# Editing a nanobody against a Bacteroidales nucleotidyltransferase domain

The target was a nucleotidyltransferase domain-containing protein from Bacteroidales, possibly just one domain of the full protein. The binder was a nanobody (VHH), numbered here sequentially along its chain rather than by an antibody convention.

Target sequence: MALFSAMQKYLASIPVLRAWVFGSFARGEETPGSDLDLLVDYDPSSNVSLLDIIRYKKKLEIVIGRDVDLVENGYLKPFAVPSADRDKYLVYER

Starting nanobody: DVQLQASGGGSVQAGGSLRLSCVASQNIEDFLSLGWYRQVPGSQRERVALIVFENTEYAGSVEGRFTISRDNAKNSIYLQMNNLKPEDSAVYYCRALGQDEYWGQGTQVTVSS

The site combined a hydrophobic patch, including target residues F4, M7, V21, F25 and L36, with a loop carrying G28, E30, T31 and P32. The target's N-terminus, Y89 and R66 also lay within reach. All structures and effects on binding below were computed, and none was tested experimentally.

## Step 1: F53E

The nanobody's F53, in CDR2, rested against the target's F4, M7, V21 and L36. The F53E variant's affinity was estimated to be far lower than that of the starting design.

The variant could not be placed on the target with confidence. Glutamate probably paid heavily for bringing a charge into a hydrophobic pocket that an aromatic ring had filled.

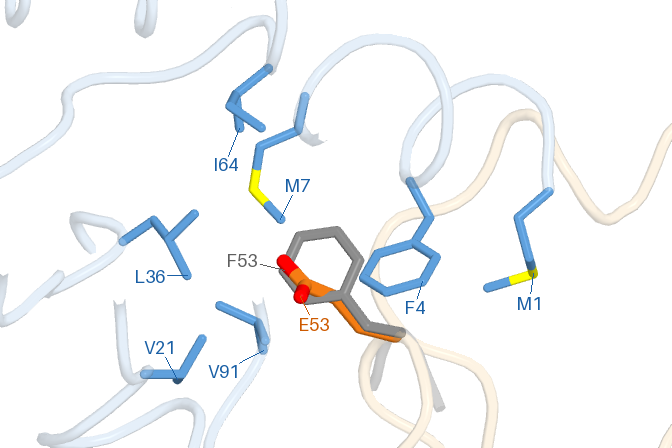
F53E laid onto the earlier pose near target F4, M7, V21 and L36, with the old side chain gray, the new one orange and target residues blue. Only one of the repeated predictions is pictured each time, with dashes for its possible hydrogen bonds; the text counts only contacts that most of the models share.

## Step 2: S33N

In CDR1, S33 touched the target's E30 and hydrogen-bonded to it. The S33N variant was expected to bind much more weakly than the starting design.

No reliable binding arrangement emerged. Asparagine can also donate hydrogen bonds, so the likely problem was its larger size and different geometry.

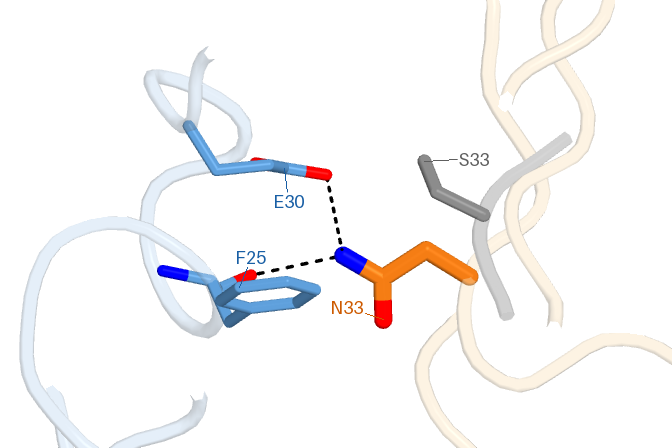
S33N beside target F25 and E30.

## Step 3: L50E

L50, in CDR2, lay against the target's G28. Following L50E, predicted binding was essentially unaltered.

The new glutamate sat near the like charge of target E30, and the nanobody's S33 lost its packing against that residue. The position may have been exposed enough for water to soften the repulsion.

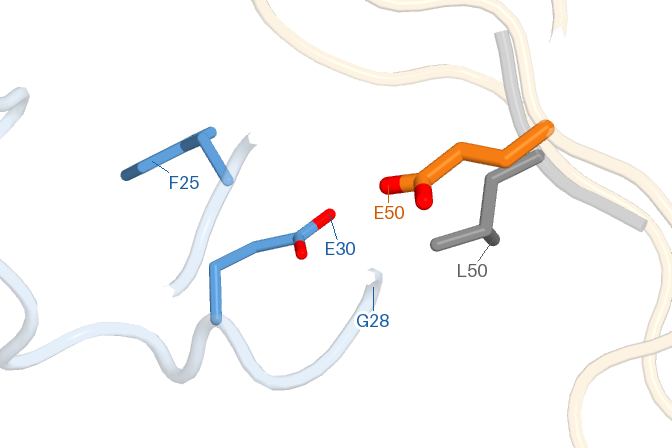
L50E near target F25, G28 and E30.

## Step 4: D30S

The nanobody's D30, in CDR1, only grazed the target's A2 and L3. The D30S variant's affinity was estimated to be lower than that of the starting design.

Serine made similarly faint contact, with target M1 and L3, so the contacts did not explain the drop. Aspartate may have helped shape CDR1 or complemented the positive charge at the target's N-terminus.

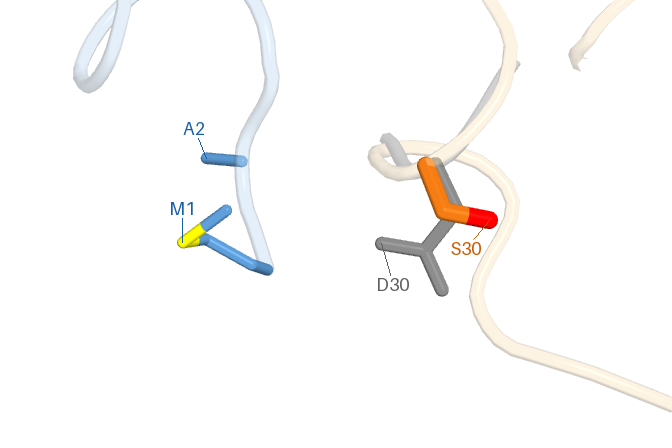
D30S near target M1 and A2.

## Step 5: E54I

E54, in CDR2, leaned on the target's F4. The E54I variant was expected to bind more strongly than the starting design, and it became the best design so far.

Isoleucine kept the F4 contact, and a hydrocarbon side chain probably suited that aromatic ring better than a charged one. Elsewhere, the nanobody's R47 gained a hydrogen bond to the backbone of target G28, its V52 formed a backbone hydrogen bond with target Y89, and its E57 reached target R27. The following steps built on E54I.

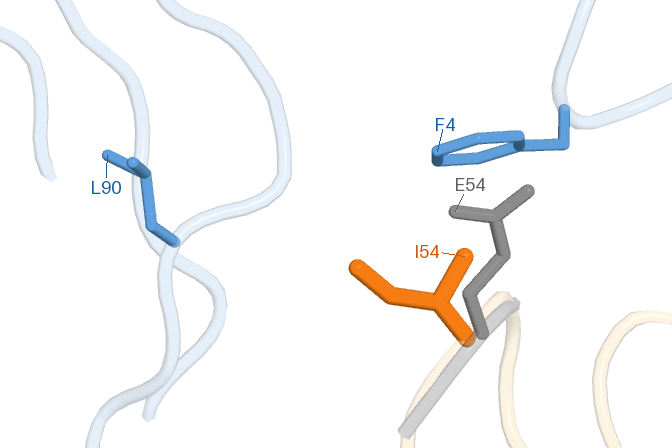
E54I beside target F4 and L90.

## Step 6: E29R

E29, in CDR1, sat against the target's M1 and A2 and hydrogen-bonded to their backbone, while its own backbone bonded to that of L3. Following E29R, modeled binding was reduced relative to the best design so far.

Arginine kept the A2 contact and the L3 backbone bond but lost the bonds to M1 and A2. The nanobody's R47 also lost its bond to target G28. Backbone NH groups at the start of a helix favor an acceptor such as glutamate, a role arginine's side chain presumably could not fill.

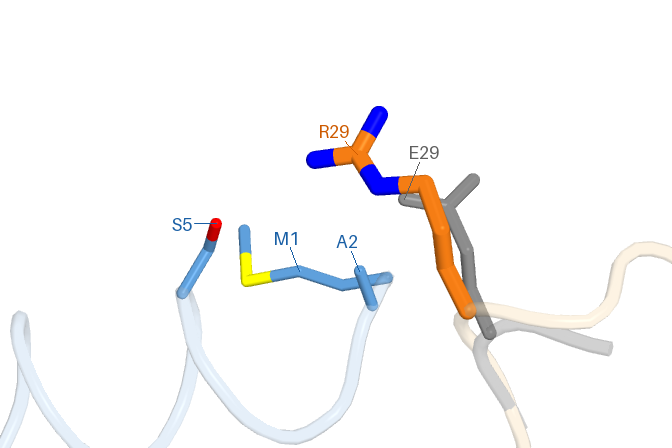
E29R near target M1, A2 and S5.

## Step 7: R95V

R95, in CDR3, formed a salt bridge with the target's E30 and a hydrogen bond to its backbone. The R95V variant's affinity was estimated to be far below that of the best design so far.

Its position on the target was uncertain. Short, nonpolar valine could supply neither interaction, which likely left E30 without its main partner.

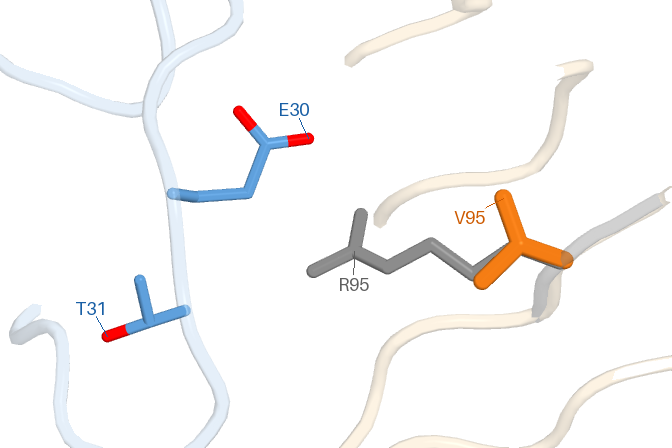
R95V laid onto the earlier pose near target E30 and T31.

## Step 8: L32I

L32, in CDR1, contacted the target's F25. The L32I variant was expected to bind on par with the best design so far, and leucine stayed.

Isoleucine touched target L3 and L36 as well as F25, while the nanobody's L97 lost contact with target T31. The two hydrophobic isomers seemed to serve about equally well.

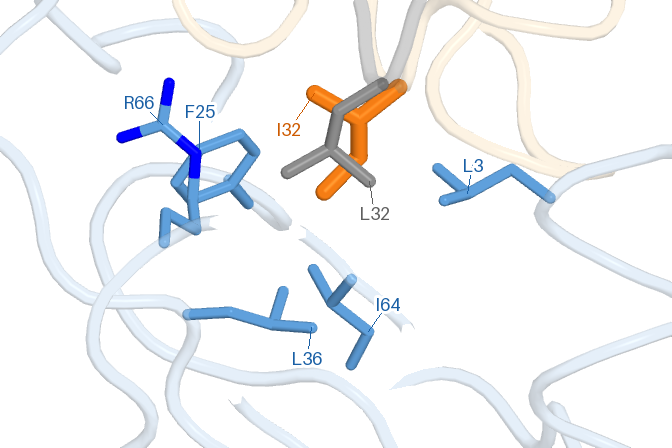
L32I among target L3, F25, L36, I64 and R66.

## Step 9: L50F

This edit put an aromatic ring in place of L50, which met the target's G28. Following L50F, predicted binding was reduced relative to the best design so far.

Phenylalanine reached target R27 as well as G28, and the nanobody's V52 and F53 gained packing on target Y89 and V91, respectively. However, its S33 lost packing on target E30, and its E57 no longer met R27. The bulky ring may have crowded its neighbors and shifted the fit.

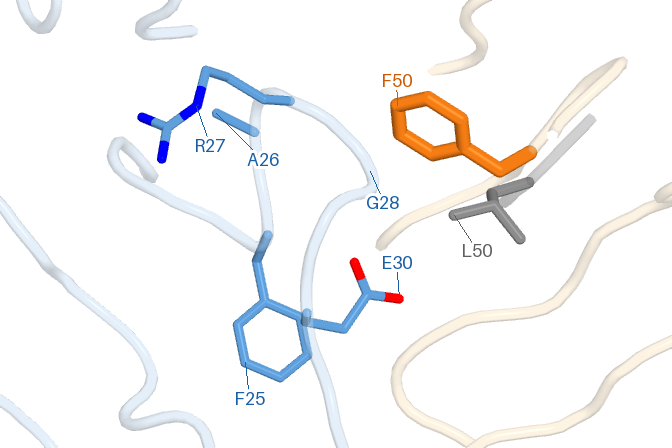
L50F beside target F25, A26, R27, G28 and E30.

## Step 10: S33L

Leucine replaced S33, the small hydrogen-bonding partner of target E30. The S33L variant's affinity was estimated to be far lower than that of the best design so far.

Leucine pressed against target F25 and E30 but could not form the hydrogen bond. The nanobody's L97 lost target T31 and P32, although its V52 and F53 gained packing on Y89 and V91. Together with S33N, this suggested a tight space that needed a small polar side chain.

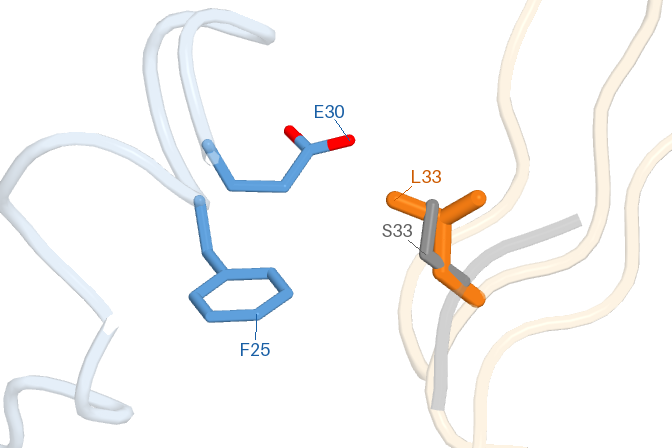
S33L beside target F25 and E30.

## Step 11: F53Y

This edit added a hydroxyl to F53, the ring seated among target F4, M7, V21 and L36. The F53Y variant was expected to bind more weakly than the best design so far.

Tyrosine kept F4, touched Y89 and V91 and hydrogen-bonded to target Q8, but it left M7, V21 and L36. The nanobody's L32 gained contact with F4 as I54 lost it. The hydroxyl apparently drew the ring out of the pocket, which, like F53E, pointed to a poor tolerance for polar groups there.

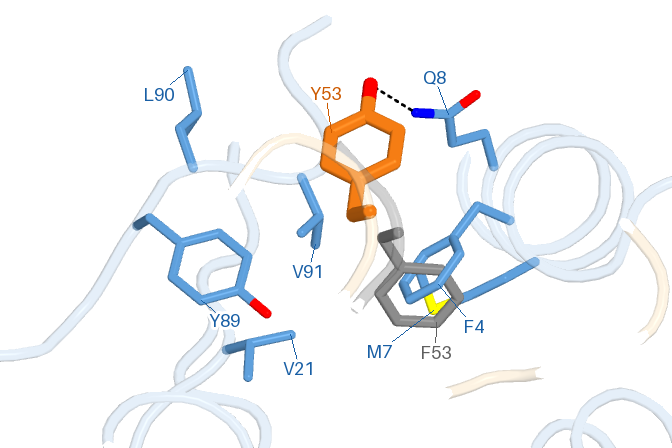
F53Y among target F4, M7, Q8, V21, Y89 and V91.

## Step 12: R95N

Asparagine took the place of R95, which held target E30 by both side chain and backbone. Following R95N, modeled binding was sharply reduced relative to the best design so far.

As with valine, there was no dependable placement on the target. Polarity alone seemed insufficient, suggesting that arginine's charge, reach or both were needed.

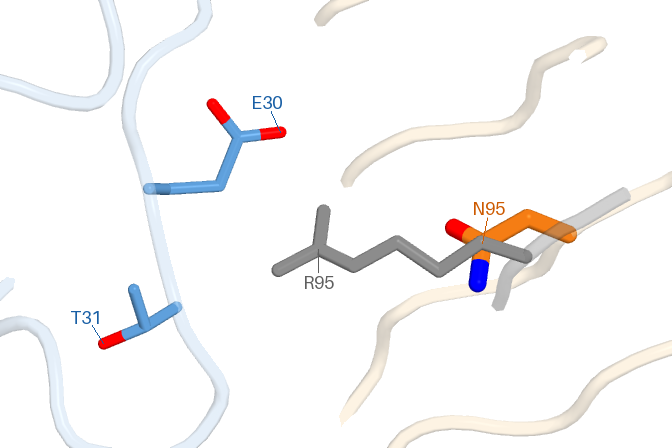
R95N near target E30 and T31.

## Step 13: E57M

E57, in CDR2, lay against the target's R27. The E57M variant's affinity was estimated to be higher than that of the best design so far, so this edit was carried forward alongside E54I.

Methionine covered both R27 and G28, although the nanobody's R47 lost its hydrogen bond to G28. Glutamate might look like the natural partner for arginine, but it had formed no salt bridge here. A flexible nonpolar chain probably fit this surface better and was easier to strip of water.

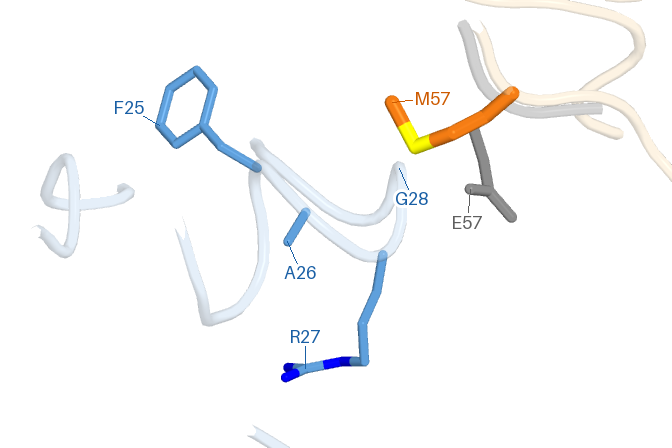
E57M beside target F25, A26, R27 and G28.

## Step 14: G98Y

G98, in CDR3, hydrogen-bonded through its backbone to the target's R66. The G98Y variant was expected to bind about as well as the best design so far, and glycine was retained.

Tyrosine preserved that bond and added contact with target L3 and G65, while the nanobody's L32 reached R66. There was apparently room for a ring, but the extra surface brought no clear predicted benefit.

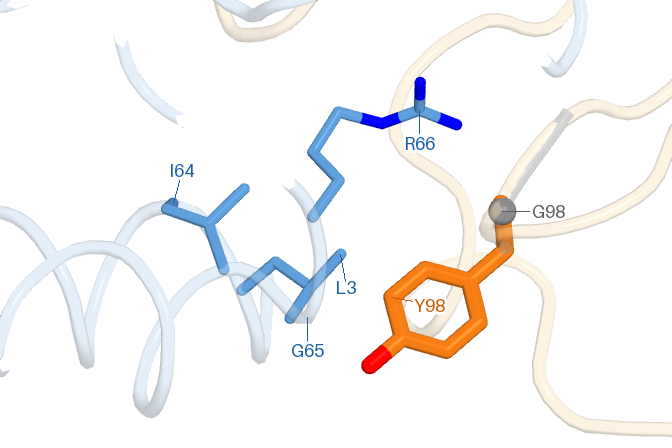
G98Y near target L3, I64, G65 and R66.

## Step 15: L50Q

Here L50, the neighbor of target G28, became a neutral polar residue. Following L50Q, predicted binding was practically unchanged, and the edit was not kept.

Glutamine traded the G28 contact for a hydrogen bond to target E30. The nanobody's F53 gained target V91, but its S33 and L97 lost packing on E30 and T31, respectively. These gains and losses may have canceled out.

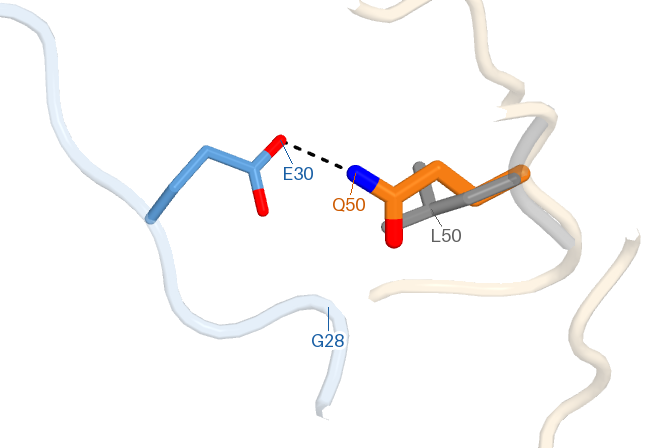
L50Q near target G28 and E30.

## Step 16: L50I

This edit swapped L50, still resting on target G28, for its isomer. The L50I variant's affinity was estimated to be close to that of the best design so far, which stayed as it was.

Isoleucine kept the G28 contact, while the nanobody's M57 gained target A26 and its L97 lost target T31. Position 50 thus appeared to accept medium-sized side chains of varied chemistry, with only the larger phenylalanine faring worse.

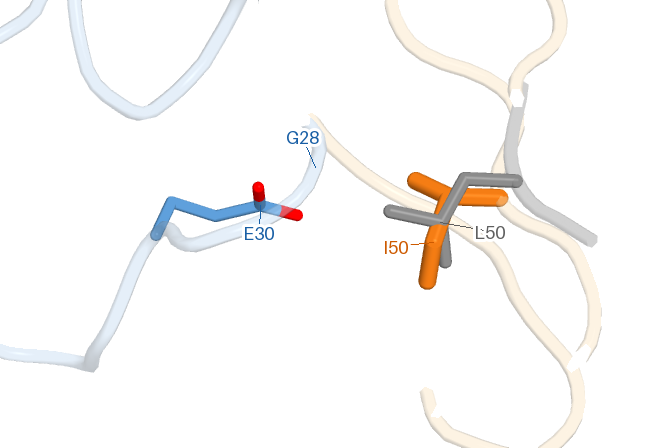
L50I near target G28 and E30.

## Step 17: Q99R

Q99, in CDR3, touched the target's G65 and hydrogen-bonded to its backbone. The Q99R variant was expected to bind on par with the best design so far, and glutamine remained.

Arginine only brushed target G65 and R66, while the nanobody's R47 regained its bond to target G28. Either that compensated or glutamine's bond had contributed little.

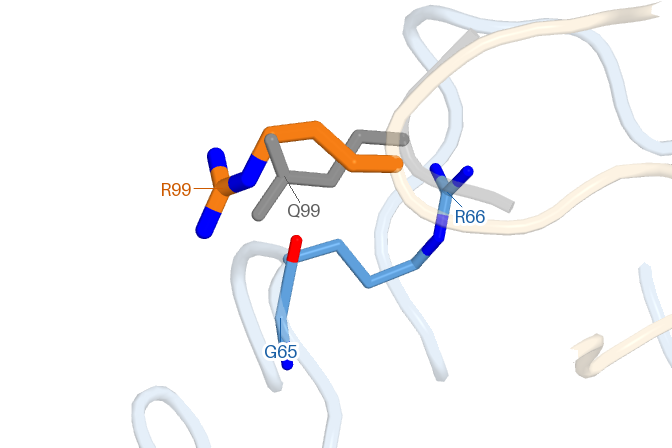
Q99R near target G65 and R66.

## The resulting design

The best design overall was E54I + E57M, predicted to bind far better than the starting nanobody, with a confidently modeled interface. Each edit had improved predicted binding when added, and each replaced a CDR2 glutamate with a hydrophobic residue.

Final nanobody: DVQLQASGGGSVQAGGSLRLSCVASQNIEDFLSLGWYRQVPGSQRERVALIVFINTMYAGSVEGRFTISRDNAKNSIYLQMNNLKPEDSAVYYCRALGQDEYWGQGTQVTVSS

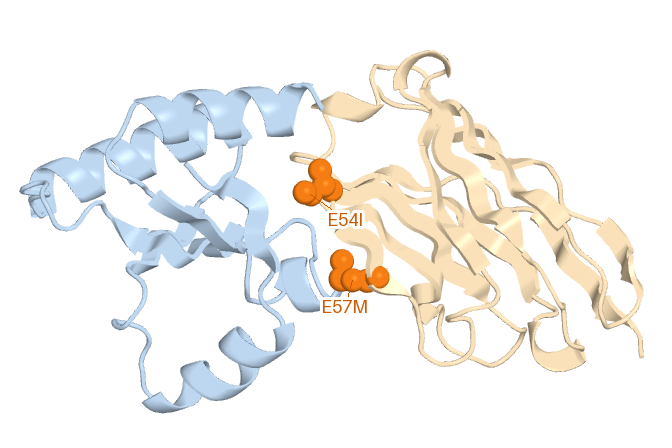
The final complex, with the target pale blue, the nanobody pale orange and the side chains changed by E54I + E57M as orange spheres.

## What this target wants from a binder

The predictions favored two anchors. One was phenylalanine at nanobody position 53, in the pocket lined by target F4, M7, V21 and L36. The other was R95 together with the small polar S33, both engaging target E30. Around these, they favored hydrophobic side chains at 54, against target F4, and at 57, against target R27 and G28. They also preferred the acidic E29 and D30 near the target's N-terminus, though the role of D30 remained unclear.

Nanobody positions 32, 98 and 99 tolerated the single alternative tried at each, and position 50 tolerated several. The predictions argued against polar groups at 53, larger residues at 33, short neutral residues at 95, a positive charge at 29 and a bulky ring at 50. Extra contacts alone did not reliably improve predicted binding, especially when they came at the expense of an anchor.